User: The target is the bacterial plasmid replication protein RepB, or possibly one domain of it. Where does this 91-residue minibinder sit on it?

Target sequence: MRLKMLKELFSAGVLRGATVIPSGNDQSAWKLMVHKLSGESVAVTVAAKPEDKIYIRLNAALMDAHRLGFRDVAVQLPEEFEREDSQRTGPLR

Starting binder: QELVIEVEQDEDGDLEVRLRLGSLSARVIVRKGESSSAVSRAAARAAREMRRRLRAAGASRRLTARLRFGDEEVDEDLIDLYESLVEALAQ

In silico complex, binder last:
Amino acid sequence: MRLKMLKELFSAGVLRGATVIPSGNDQSAWKLMVHKLSGESVAVTVAAKPEDKIYIRLNAALMDAHRLGFRDVAVQLPEEFEREDSQRTGPLR
Amino acid sequence: QELVIEVEQDEDGDLEVRLRLGSLSARVIVRKGESSSAVSRAAARAAREMRRRLRAAGASRRLTARLRFGDEEVDEDLIDLYESLVEALAQ
């Protein structure tokens, strides 16, 4: 659902919350989900398209949630599948 | 289960970062005027301490971070701090 419509729904008081979820582990990207009082959840979409908006940075998703009017936002952390290849000098010991 | 993250600015302009999950808590003060790298390191330190405590208490395999904004207007620096905290927790 487009941000413009979600902003109208927020003003109407029919939205209960927002959750940022991972789009996929390999891409390190996010999606913004909006929860209706009805129990339905919808993704924020690219304007005029049914395509989900993919956020490359978490701060962009948080900014859109704040612009919609949310002041309490949940973020699902990526599942710790197993170490990404520790190219970082892992802090292990 | 949800890890609640709150960042509040006190009267001196310092940021208080609080992380809480049930009875577990961690708190870090970020002094006004610190560099962005110092802020990121403080956030990472708080996040790593919380993860260590979670593992000691029985390791949760999935966390949801609940971010609470205090003011209606949120500047980019506060959003970046929340991003740094979440990324450190996801490590």
């Amino acid at each position: 659902m487009r941000l413009k419509m979600l902003k109208e729904l927020f003003s109407a008081g029919v939205l209960r919350g927002a959750t940022v979820i991972p789009s996929g582990n390999d891409q390190s990207a996010w999606k913004l989900m909006v929860h209706k009082l009805s129990g339905e959840s919808v993704a924020v979409t690219v304007a005029a398209k049914p395509e989900d908006k993919i956020y490359i940075r978490l701060n962009a998703a948080l900014m859109d949630a704040h612009r919609l009017g949310f002041r309490d936002v949940a973020v699902q952390l990526p599942e710790e599948f197993e170490r990404e290849d520790s190219q970082r000098t892992g802090p292990l010991r | 289960q949800e890890l609640v993250i709150e960042v509040e600015q006190d009267e001196d302009g310092d940021l208080e970062v609080r992380l809480r999950l049930g009875s577990l808590s961690a708190r870090v003060i970020v002094r006004k005027g610190e560099s962005s790298s110092a802020v990121s390191r403080a956030a990472a330190r708080a996040a790593r301490e919380m993860r260590r405590r979670l593992r000691a208490a029985g390791a949760s395999r999935r966390l949801t971070a609940r971010l609470r904004f205090g003011d209606e207007e949120v500047d980019e620096d506060l959003i970046d701090l929340y991003e740094s905290l979440v990324e450190a927790l996801a490590q």

Expert: The site joins a target strand, D72 to Q76, with a helix carrying L58, N59, L62, M63 and H66, and their neighboring loops. The binder's fourth strand pairs with the target strand through backbone hydrogen bonds, while its second helix lies against the target helix. All structures and binding changes here are computed predictions, not observations.

User: Take the starting binder as the reference, to be replaced whenever a mutant improves on it. Describe the change in predicted affinity from R62→P.

Expert: Predicted affinity rises, and this mutant becomes the reference. The binder's loop arginine forms a salt bridge with target E79, whereas proline only grazes target L77. Binder L63 and T64 also lose packing, so the contacts don't explain the gain. Proline may help by stiffening the loop.

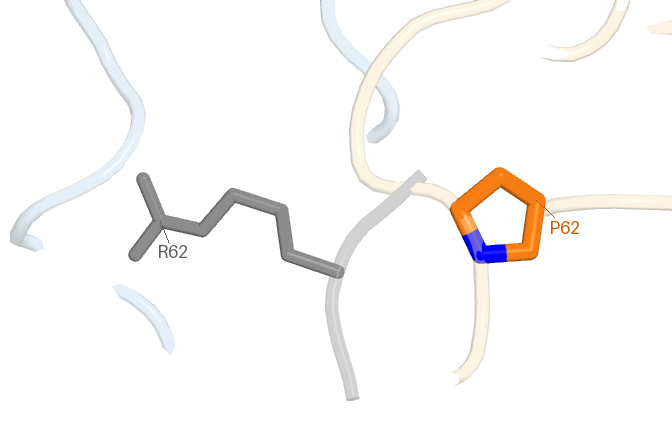
R62→P, with the old side chain gray and the new one orange; target residues, blue in other close-ups, are too distant to be drawn. Here and below, any dashes link polar atoms that lie close in one sampled model; the discussion ignores those that don't recur across predictions.

User: Determine whether predicted binding rises after L63→R.

Expert: No, it stays about flat, and the reference stands. Either loop residue makes a backbone hydrogen bond with target L77. Arginine adds a salt bridge to target E79, perhaps worth little because water competes for both charges.

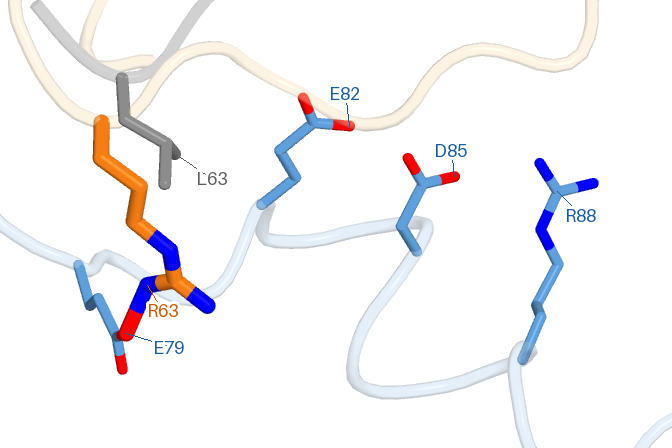
L63→R with target E79, E82, D85 and R88.

User: Could E2→Q cost the binder some of its grip?

Expert: Yes, the modelled grip loosens. The loop glutamate merely brushes target A74, and glutamine makes no lasting contact. The lost negative charge might matter, but the contacts offer no clear cause.

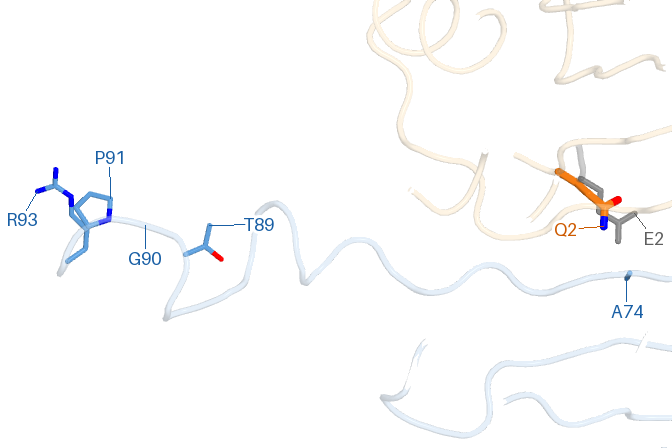
E2→Q with target A74, T89, P91 and R93.

User: What happens to predicted affinity with E2→R and L89→F?

Expert: It falls sharply. Binder E2 and L89, the latter in the second helix, lightly touch target A74 and L77 respectively. Neither replacement holds a contact, although binder A90 gains packing on target F81. Such small changes don't account for so large a drop.

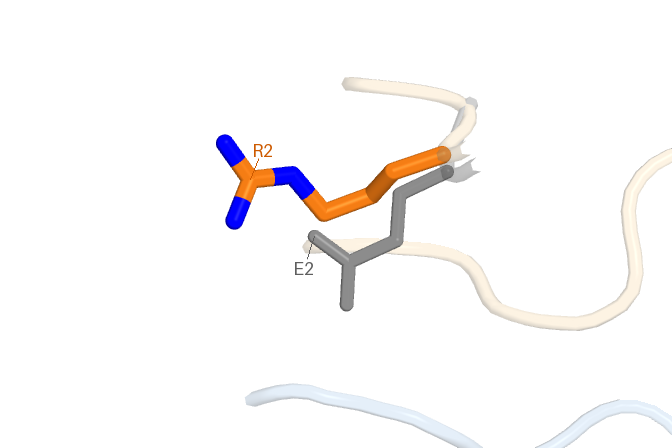
E2→R, with no target residue near enough to be drawn.

User: Does predicted binding rise after R66→F and L89→V?

Expert: No, it falls. On the binder's pairing strand, phenylalanine rests against target D72 and A74 but cannot replace arginine's salt bridge to D72. Valine, like leucine, only skims target L77. The missing bridge is a plausible cause, though the substitutions aren't separated.

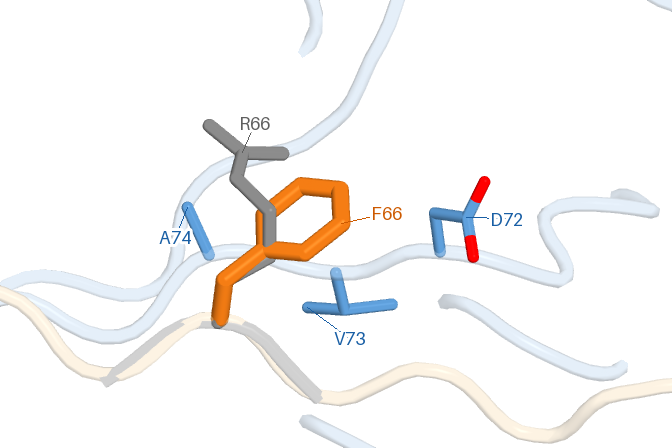
R66→F with target D72, V73 and A74.

User: Could E83→F weaken the binder's hold?

Expert: Yes, the predicted hold loosens greatly. This helix glutamate forms a salt bridge with target R57 and a hydrogen bond with the backbone of target L58. Phenylalanine retains only packing against L58, the binder shifts, and binder D80 also loses its bridge to R57. This spot appears to need a charged hydrogen-bond acceptor.

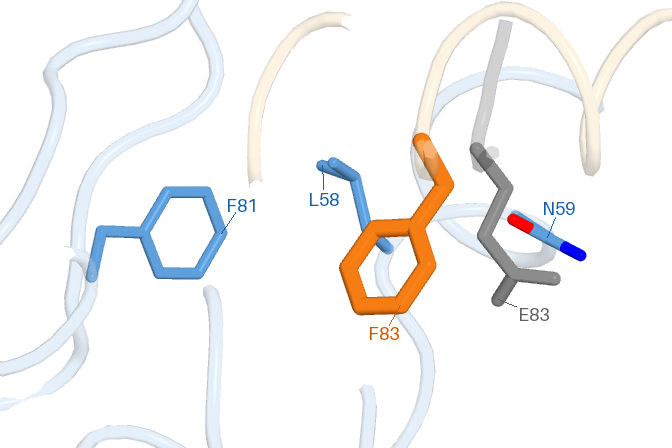
E83→F with target L58, N59 and F81.

User: Describe how predicted affinity responds to Q1→L and P62→R.

Expert: It falls steeply. Binder position 1 has no stable contact either way. The restored arginine brushes target Q76, L77 and E79 without recovering its salt bridge. The direction agrees with proline's earlier benefit, but the leucine may contribute too.

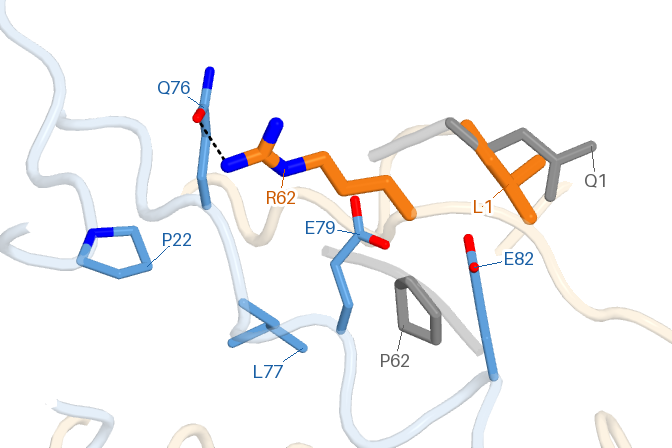
P62→R and Q1→L with target Q76, L77 and E79.

User: Determine whether computed binding rises after E2→K and V86→R.

Expert: No, it drops a long way, and no reliable bound arrangement emerges. In the reference, binder V86 sits on the second helix against target L58. A long, charged arginine may suit that greasy spot poorly, though the charge reversal at binder position 2 could also matter.

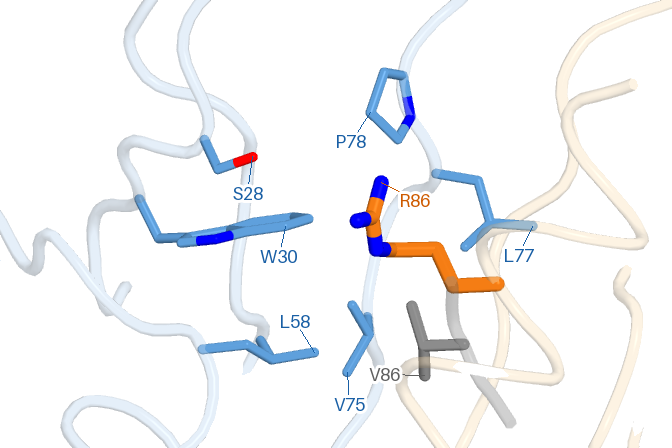
V86→R with target W30, L58, V75 and L77.

User: Could R66→S cost the binder some grip?

Expert: Yes, the predicted grip loosens. Serine only grazes target V73 and A74, giving up arginine's packing and salt bridge with target D72. As a lone substitution, it supports the idea that this strand position benefits from a long, positive side chain.

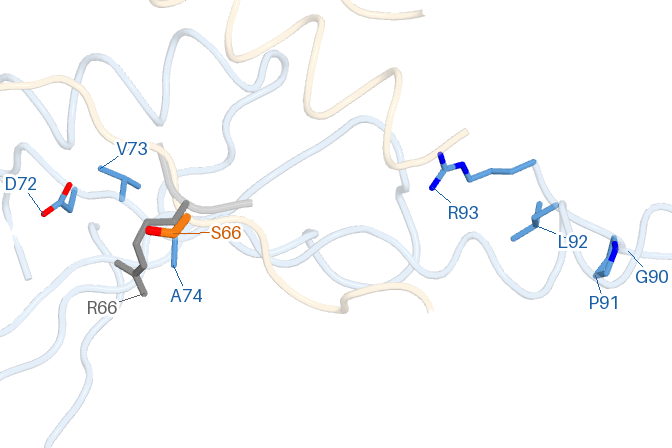
R66→S with target D72, V73 and A74.

User: How does predicted affinity change with A65→W and R66→L?

Expert: It falls heavily, and the binder cannot be placed with confidence. In the reference, these strand residues provide a backbone hydrogen bond to target V75 and a salt bridge to target D72, respectively. Leucine cannot form that bridge, and tryptophan might crowd the paired strands.

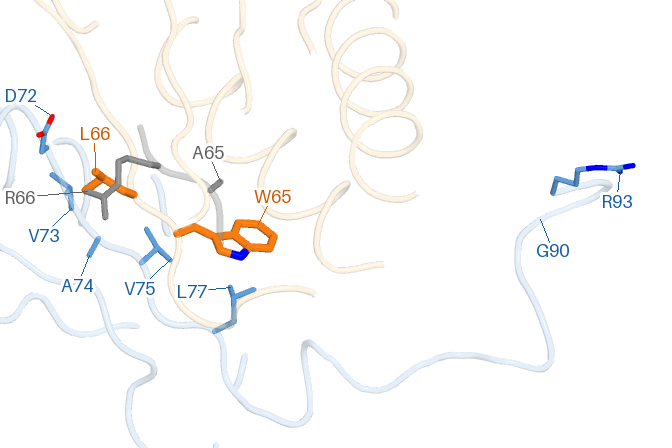
A65→W and R66→L with target D72, A74, V75 and L77.

User: Is binding expected to rise after A65→W and L67→I?

Expert: No, it is expected to fall. Both strand positions keep their backbone hydrogen bonds, isoleucine still meets target L62 and V75, and tryptophan adds packing against target L77. Yet the binder shifts, and its F69 leaves target V73. The new shapes may fit only by displacing their neighbors.

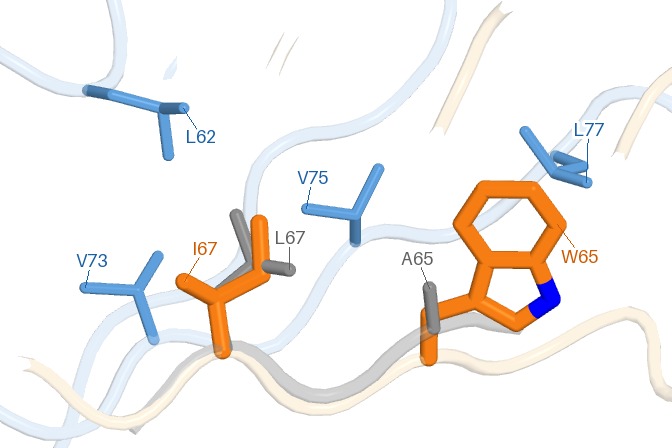
A65→W and L67→I with target L62, V73, V75 and L77.

User: Could F69→Y and I79→L loosen the grip?

Expert: No, the modelled grip stays much as before, and neither is kept. In the binder's loop, tyrosine preserves the contacts with target H66 and R71 but loses those with L62 and V73. On the helix, leucine covers target N59, L62 and M63 as isoleucine does. These conservative substitutions seem tolerated together.

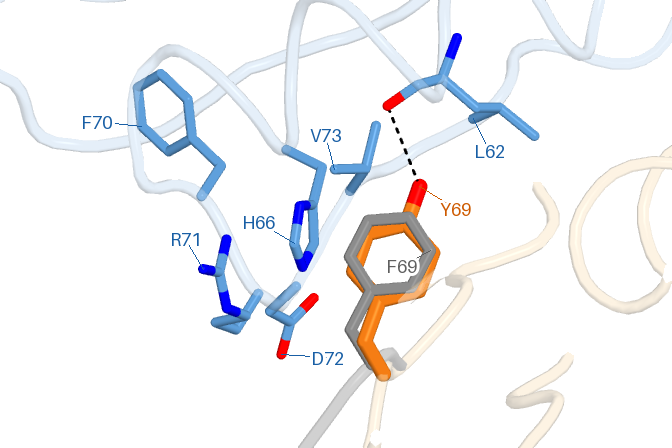
F69→Y with target L62, H66, R71 and V73.

User: Describe the change in predicted affinity from V74→P and I79→F.

Expert: Predicted affinity rises, and both join P62 in the reference. Proline keeps valine's contact with target H66, while phenylalanine extends isoleucine's coverage of target N59, L62 and M63 to H66. Binder E83 gains packing on target R57, though binder F69 loses it on target V73. The ring may fill the helix face better and proline may steady its loop, but their shares are unknown.

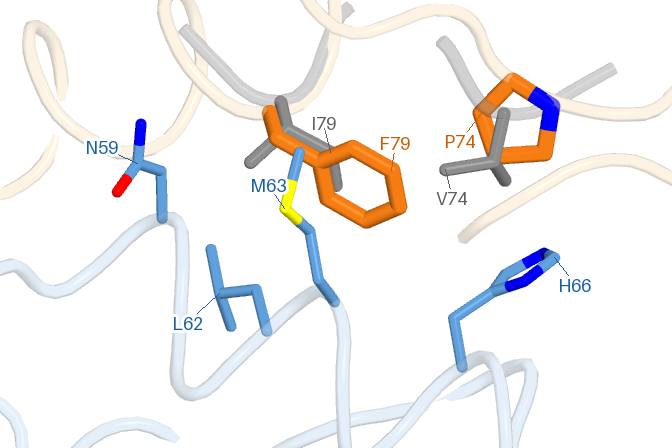
V74→P and I79→F with target N59, L62, M63 and H66.

User: Determine whether predicted binding rises after R66→E and E76→R.

Expert: No, it falls sharply. The salt bridge to target D72 gives way to neighboring negative charges, which probably repel. On the binder's helix, E76 leans on target M63, while its replacement finds no steady partner. Either loss could contribute.

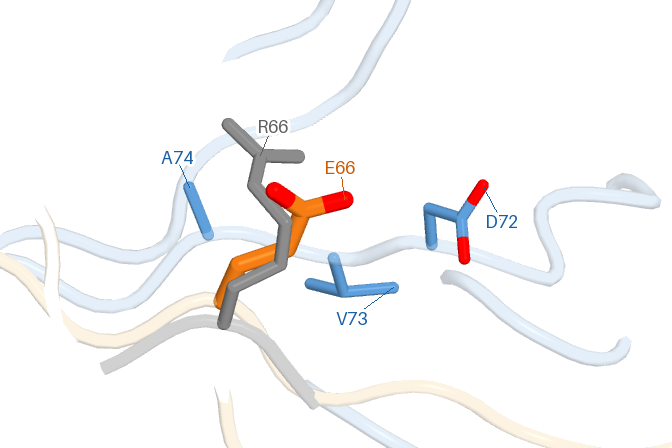
R66→E with target D72, V73 and A74.

User: Could L67→S and R68→L cost the binder some of its hold?

Expert: Yes, the predicted hold is far weaker, with no dependable placement on the target. In the reference strand, L67 nestles against target L62 and V75, and R68 pairs with target D72. The substitutions remove both the hydrophobic side chain and the charge behind those contacts, which likely undermines the strand pairing.

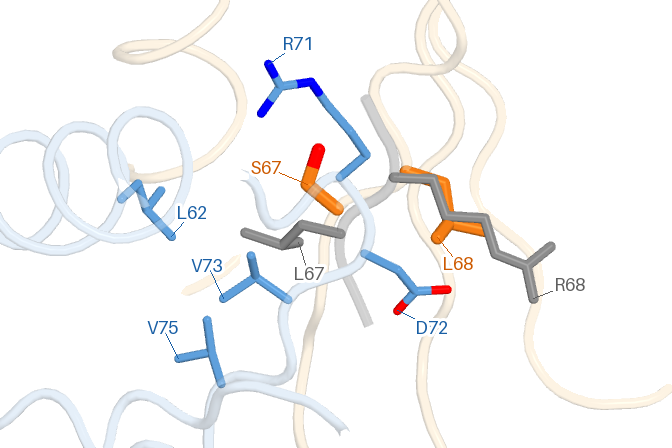
L67→S and R68→L, overlaid on the reference pose, with target L62, D72, V73 and V75.

User: What do L63→R and L67→V do to predicted affinity?

Expert: It rises, and both enter the reference. The backbone hydrogen bonds to target L77 and V73 persist. The smaller valine keeps touching target L62 but releases target V75, which binder V86 now contacts. Since L63→R alone makes little difference on an earlier reference, repacking around valine is a reasonable guess, though the pair may act together.

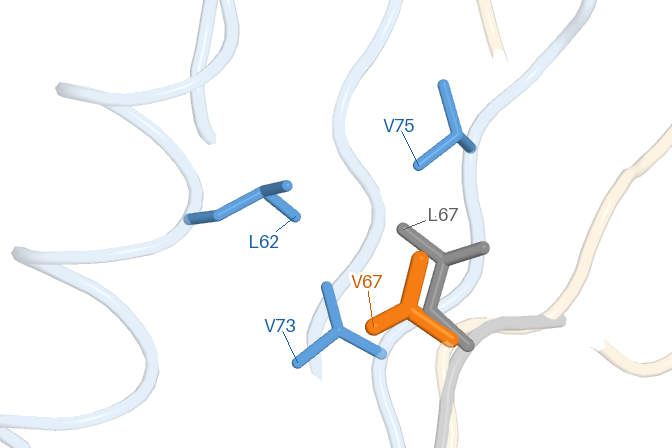
L67→V with target L62, V73 and V75.

User: Does computed binding rise after F79→Y and E83→K?

Expert: No, it falls. Tyrosine loses phenylalanine's contact with target H66. Lysine still touches target N59 but lacks glutamate's hydrogen bonds to the target backbone and its salt bridge to target R57; binder D80 loses its bridge too. A positive charge near R57 is probably unfavorable, although tyrosine may share the blame.

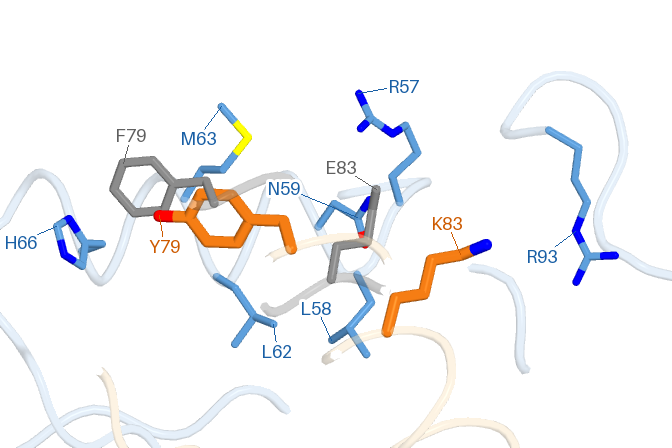
F79→Y and E83→K with target R57, L58, N59 and H66.

User: Which design comes out best overall?

Expert: The one carrying R62→P, L63→R, L67→V, V74→P and I79→F, which is predicted to bind far better than the starting binder and has a confidently modelled interface.

Final binder: QELVIEVEQDEDGDLEVRLRLGSLSARVIVRKGESSSAVSRAAARAAREMRRRLRAAGASRPRTARVRFGDEEPDEDLFDLYESLVEALAQ

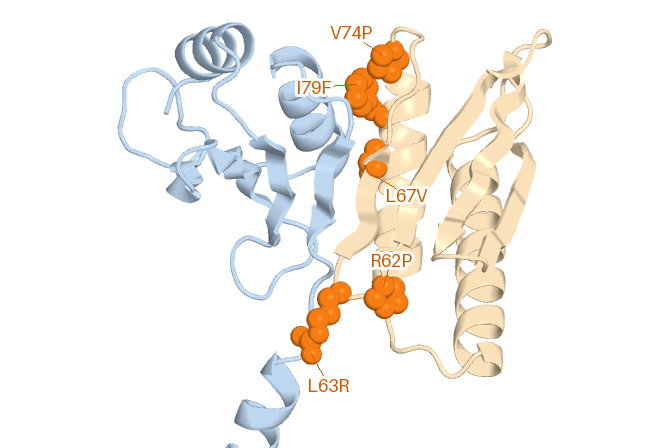
The final complex, with the target pale blue, the binder pale orange and the substituted side chains as orange spheres.

User: What does this target want from a binder?

Expert: The predictions favor backbone pairing from binder positions 63, 65, 67 and 69 to target L77, V75, V73 and R71. Along that stretch, they favor compact side chains at 65 and 67, an aromatic at 69, and arginines at 66 and 68 facing target D72, with firmer evidence for 66.

On the binder's helix, they favor acidic D80 and E83 beside target R57, a hydrophobic residue at 79 across the target helix, and valine at 86 against target L58 and V75. Proline is favored in the binder's loops, at 62 on its own and at 74 together with phenylalanine at 79.

They argue against replacing binder R66 or E83, and, for unclear reasons, E2. Tryptophan at 65, serine at 67 and arginine at 86 also look best avoided, though each appears only alongside another substitution.